Nanobody recognition of an excisionase-family protein

The target was a DNA binding domain-containing protein of the excisionase family, from Acidaminococcaceae.

Target sequence: MNEEKNTKDSTINSEDLIYVEDVIKMFGGKITKNIIYAWIREKKLPAMKVGRRFVFSRKRVQAFMAKRLGLAS

Starting nanobody, numbered sequentially along the chain: QVQLQESGGGLVQAGGSLRLSCAASGNISNIVSMGWYRQAPGKERELVASILLNRYIKYADSVKGRFTISRDNAKNTVYLQMNSLKPEDTAVYYCAALDWTGNAGEYHNESIMDYWGQGTQVTVSS

The predicted pose of the binder on its target:
Amino acid sequence: MNEEKNTKDSTINSEDLIYVEDVIKMFGGKITKNIIYAWIREKKLPAMKVGRRFVFSRKRVQAFMAKRLGLAS
Amino acid sequence: QVQLQESGGGLVQAGGSLRLSCAASGNISNIVSMGWYRQAPGKERELVASILLNRYIKYADSVKGRFTISRDNAKNTVYLQMNSLKPEDTAVYYCAALDWTGNAGEYHNESIMDYWGQGTQVTVSS
Repeated sequence: MNEEKNTKDSTINSEDLIYVEDVIKMFGGKITKNIIYAWIREKKLPAMKVGRRFVFSRKRVQAFMAKRLGLAS
Repeated sequence: QVQLQESGGGLVQAGGSLRLSCAASGNISNIVSMGWYRQAPGKERELVASILLNRYIKYADSVKGRFTISRDNAKNTVYLQMNSLKPEDTAVYYCAALDWTGNAGEYHNESIMDYWGQGTQVTVSS
């Protein structure tokens, strides 16, 4: 598939905000909320509060996944 | 380095309207929350309105129904439309922005804002 090579874009937009449930889906349902909360406490996965809920950046979760799984240098 | 520039303040009669603008410039790629805070003489600075990207908005109870916050992503500018102004709205209005690089608390919380403008005076005469 010949797509334009996408350079890293660090700009965050509304579409990029996701919840814990979305993070779980990104990991194929193979991780628990408690694991994600541990990553927040350990400052491994940046989160922000909106009311009682955490929000994450989809792009940052993707980068975190890649680093954790050895898919990116 | 992010710079915030407020404009649109001034003197207005009670019942009148003003529109404040806050333009962000510099390294703004991680700026997610922007908002307005005000400080009246002898009082603590307080939240007026805050917007997280274009998705979540928080208003102070005292301004609900009278003030509207909005954001123009193309201009990196946040606006505060202030209608039905009261003498109690007299204050210096500050723009603030949250630079999301690590864990952050509540997006509208004053204590976590990274950048502040110089403020613009709003005076509402009776």

The structures and binding effects described here, however plausible, were computed and not measured.

In the first round, predicted binding by the D99A/N103D variant fell far behind that of the starting nanobody, the initial reference. Binder N103 had hydrogen-bonded to the backbone of target I40 and A47, whereas D99 had made no lasting contact. The variant could not be placed reliably. Aspartate lacks asparagine's hydrogen-bond donor, which may have mattered.

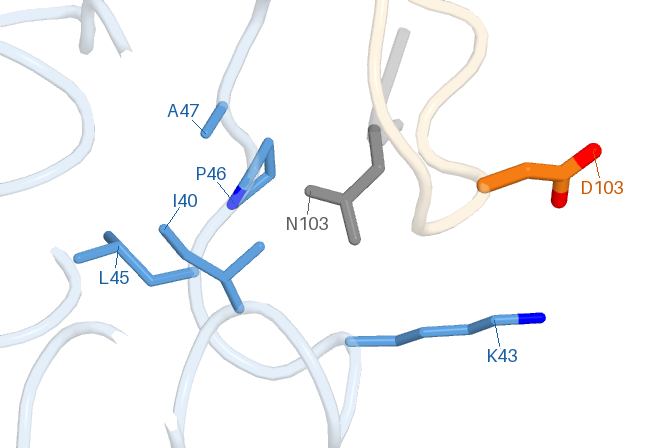
N103D overlaid on the reference pose near target I40 and A47, with the old side chain gray, the new one orange and target residues blue. These views use one predicted model apiece and draw its polar contacts as dashes; the description keeps to bonds found in a majority of the models.

The effect of S29H/Y107T was to reduce predicted binding sharply. Binder Y107 had lain against target M48 and V50 and shared a backbone hydrogen bond with K49, while S29 had only grazed the target. No dependable pose emerged, perhaps because threonine was too short to cover that nonpolar patch.

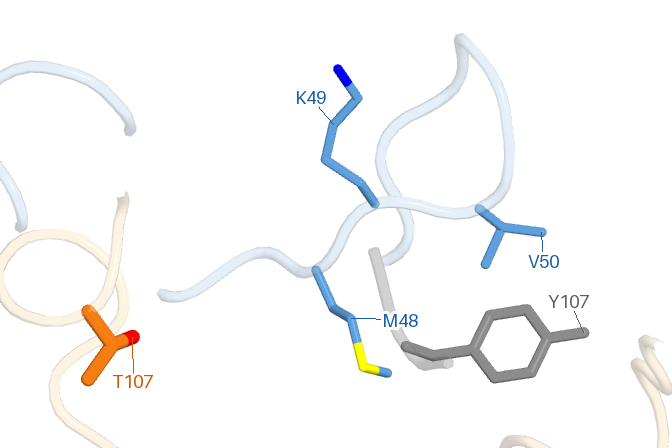
Y107T overlaid on the reference pose beside target M48, K49 and V50.

As a variant of the reference, S29Y/N103F was predicted to be a much weaker binder. Its position on the target was uncertain. Phenylalanine could not supply the side-chain hydrogen bonds of binder N103, although the added bulk at position 29 may also have contributed.

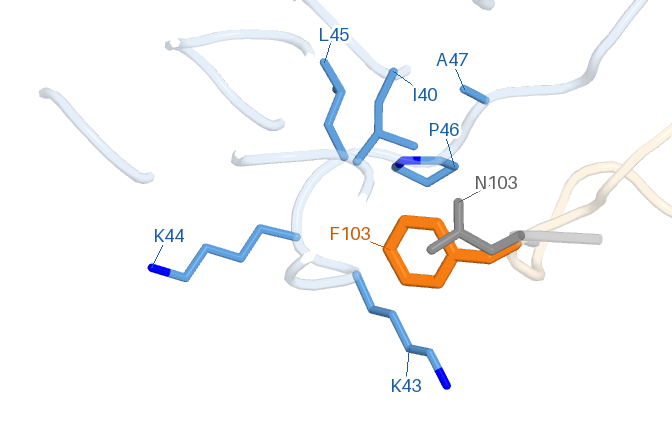
N103F near target I40, K43 and A47.

With G102Y/A104V/E106D, computed binding was greatly diminished. Binder G102 had skirted target P46 and A47, and A104 had paired with the backbone of target A47 and K49. Binder E106 had reached target V50 and the G51 backbone. No clear pose remained; larger residues may have crowded the close backbone approach.

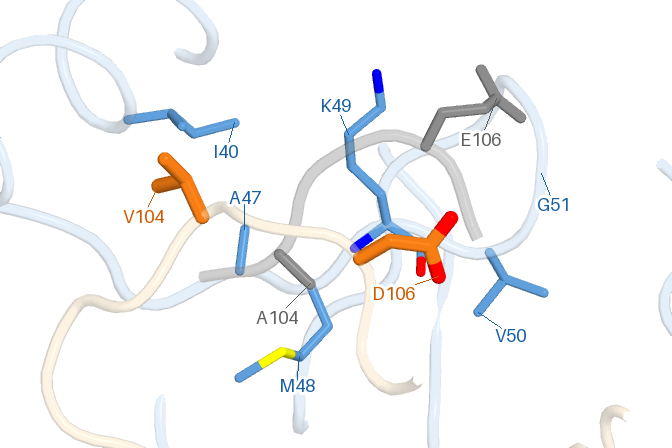
A104V/E106D along target A47 to G51.

Predicted binding by G102D/Y107E trailed that of the reference by a wide margin. The complex was poorly defined, but replacing the ring of binder Y107 with a carboxylate would plausibly disfavor contact with nonpolar target M48 and V50.

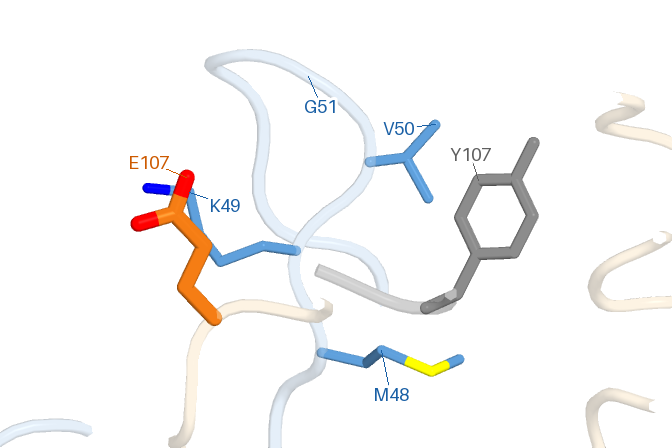
Y107E overlaid on the reference pose beside target M48 to G51.

What Y56W/E106G did to modelled binding was to lower it severely. Binder Y56 had hydrogen-bonded to target Y19, and both original side chains had touched target V50. Without a trustworthy pose, the cost of a larger ring could not be separated from that of a flexible glycine.

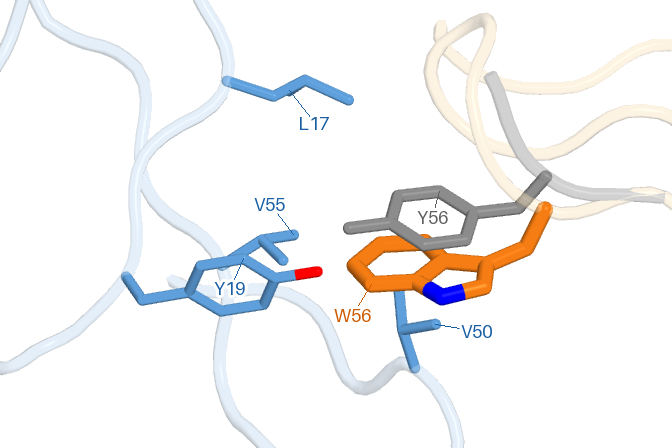
Y56W overlaid on the reference pose among target L17, Y19, V50 and V55.

A104G/Y107R was a far poorer binder in the prediction and had no well-defined placement. Binder A104 and Y107 had both rested on target M48, so removing a methyl group and introducing a charge probably eroded the same hydrophobic contact.

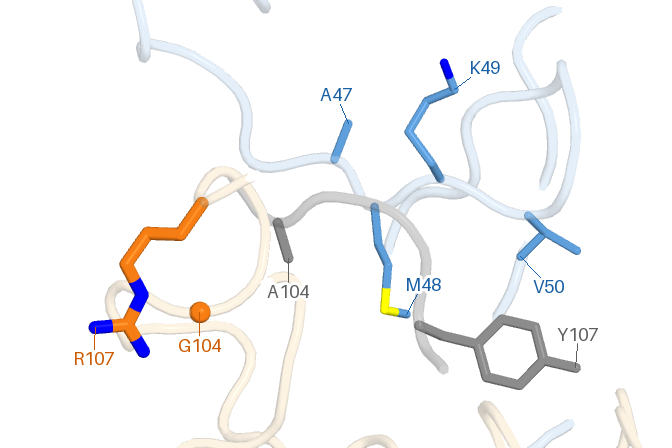
A104G/Y107R overlaid on the reference pose along target A47 to V50.

For N54P/G102Q, expected binding was much reduced. The backbone of binder N54 had hydrogen-bonded to target S14. No reliable arrangement was found, possibly because adding proline and removing glycine each restricted the shapes open to a binding loop.

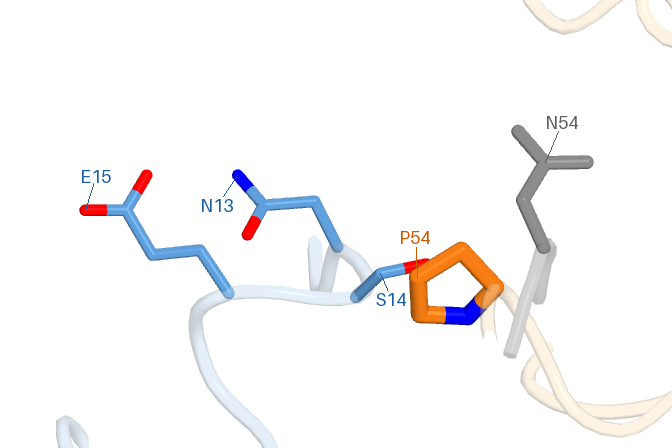
N54P overlaid on the reference pose near target N13, S14 and E15.

Predicted binding by Y56F/L98A surpassed that of the starting nanobody, and this variant became the reference. Binder F56 gave up the hydrogen bond to target Y19, kept V50 and added L17, suggesting that a purely nonpolar ring suited the site. Position 98 only brushed target M48, before and after. The pose shifted: binder S29 gained a backbone hydrogen bond to target R60, and W100 reached target P46 and R60. Meanwhile, binder V32 drew away from target I12 and M48, and L53 from target N13. Neither substitution was tested alone.

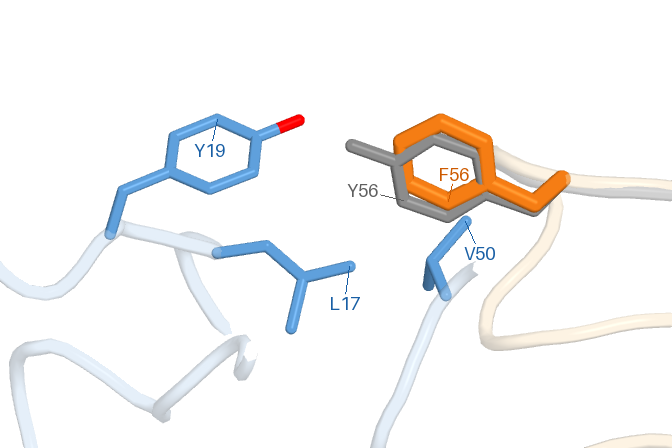
Y56F near target L17, Y19 and V50, with the earlier binder overlaid on the new pose.

The effect of V32A/D99A/Y107F was to improve predicted binding, and all three substitutions were carried forward. Binder A32 settled against target M48, which valine had scarcely reached, while position 99 remained peripheral. F107 kept target V50 and the K49 backbone bond but left M48. As the pose moved, binder W100 gained target M48 and R55 bonded to the target L17 backbone, although N30 lost its bond to target R60. The benefit may have come from this overall reseating.

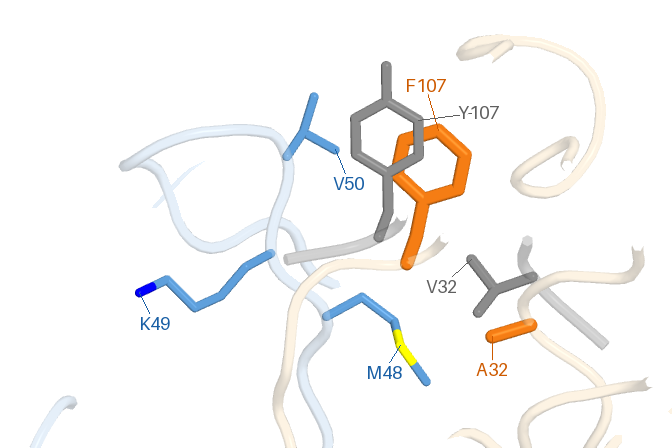
V32A/Y107F beside target M48, K49 and V50.

Relative to this new reference, W100K/A104Q/E106Q was computed to be a much weaker binder. Binder W100 had contacted target L17, P46, A47, M48, F56, S57 and R60, with A104 against target A47 and E106 against V50. The variant had no credible pose. A slender, charged lysine was probably a poor substitute for the broad indole, though the glutamines may have shared responsibility.

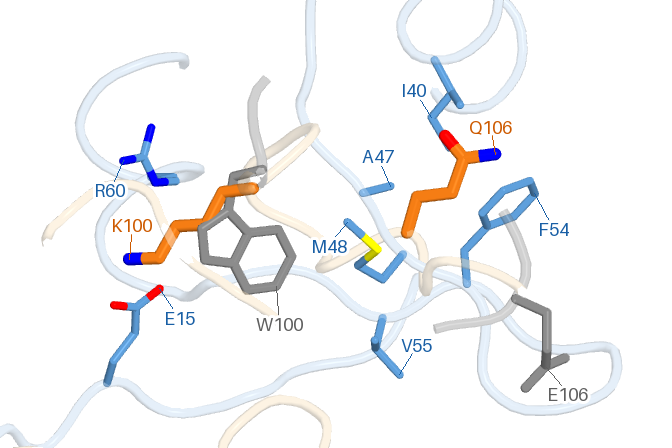
W100K/E106Q overlaid on the reference pose near target A47, M48, V55 and R60.

With N54F/I112Y, predicted binding was diminished. Binder N54 had hardly touched the target, and F54 found a contact with target I12. However, binder I112 had leaned on target M48, and Y112 made no persistent contact. That loss may have outweighed the gain.

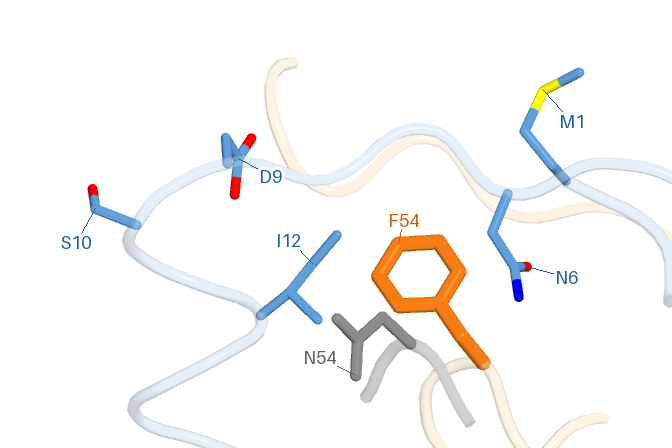
N54F near target N6 and I12.

Modelled binding by F107S/I112K fell far short of the reference, with no dependable pose. Binder F107 and I112 had covered target V50 and M48, respectively, and polar replacements presumably matched these hydrophobic side chains poorly.

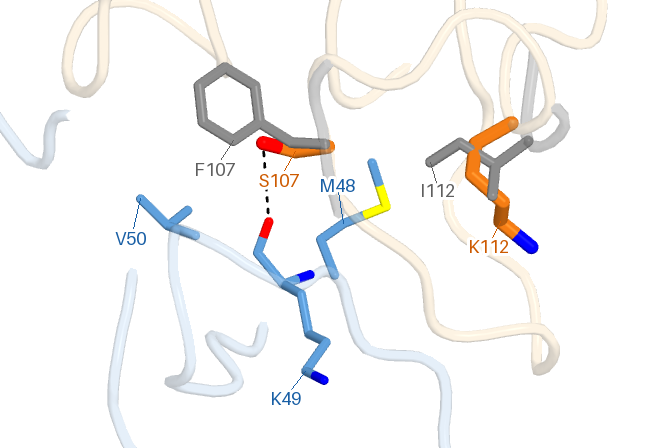
F107S/I112K beside target M48, K49 and V50.

R55K/F107Y did essentially nothing to predicted binding and was not retained. Binder K55 stayed against target L17 but lacked arginine's hydrogen bond to its backbone. Y107 reproduced the contacts of F107 with target K49 and V50, suggesting that either ring could serve.

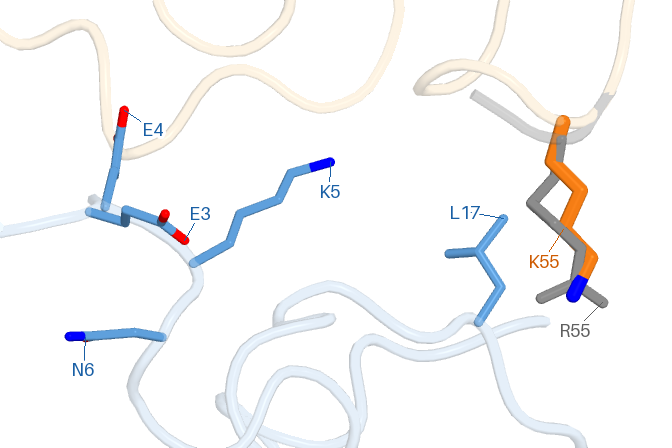
R55K near target K5, N6 and L17.

L53G/E106L was predicted to be a stronger binder than the reference and replaced it. Binder G53 largely relinquished target L17. L106 traded glutamate's contact with target V50 and hydrogen bond to G51 for packing against K49 and G51. Elsewhere, binder N30 recovered its bond to target R60, and F56 reached target V55. Leucine may have suited the aliphatic stem of K49, and glycine may have let its loop settle, but their contributions were not separated.

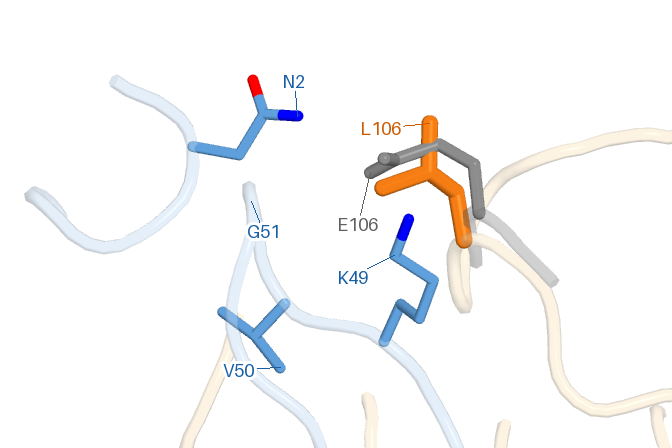
E106L beside target K49, V50 and G51.

For F56V/F107P, computed binding was greatly diminished. Binder V56 lost the ring's contacts with target L17, V50 and V55. P107, having no backbone NH, lost the hydrogen bond to target K49 and also left V50. The pose shifted, breaking the bonds from binder R55 and N103 to target L17 and K43, respectively, and parting binder L106 from target G51.

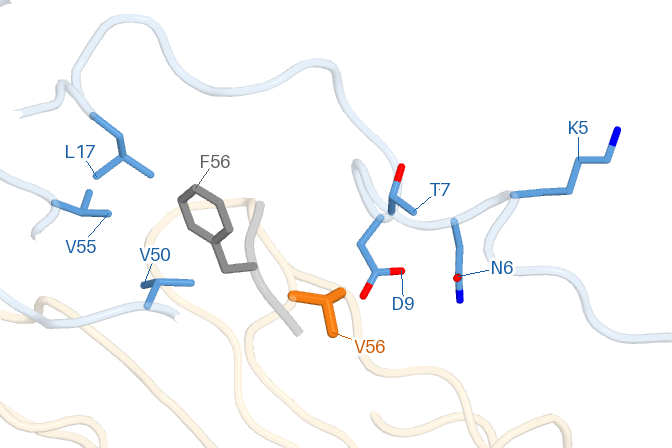
F56V among target L17, V50 and V55.

The best design overall carried V32A/L53G/Y56F/L98A/D99A/E106L/Y107F. It was predicted to bind far better than the starting nanobody, although its interface was modelled with only moderate confidence.

Final sequence: QVQLQESGGGLVQAGGSLRLSCAASGNISNIASMGWYRQAPGKERELVASILGNRFIKYADSVKGRFTISRDNAKNTVYLQMNSLKPEDTAVYYCAAAAWTGNAGLFHNESIMDYWGQGTQVTVSS

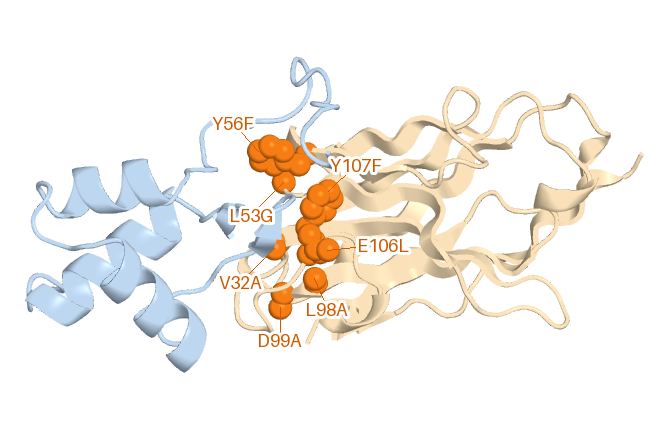
The whole final complex, with the target pale blue, the binder pale orange and side chains that differ from the start as orange spheres.

The predictions favored a binder that covered target L17, M48, V50 and V55 with nonpolar side chains. On the binder, this meant a broad tryptophan at 100, phenylalanine at 56 and phenylalanine or tyrosine at 107, supported by a small A32 and aliphatic L52, L106 and I112. Hydrogen bonds framed this surface, joining the backbones of binder G105 and F107 to target K49, binder S29 and N30 to target R60, and binder N103 to target K43.

The predictions disfavored variants with small polar, charged or proline residues at binder position 107, lysine at 100, valine or tryptophan at 56, or replacements for N54, G102, N103, A104 or I112. Because substitutions always came in groups, these preferences were inferences, the best supported being an aromatic ring at 107 with its backbone free to pair with the target.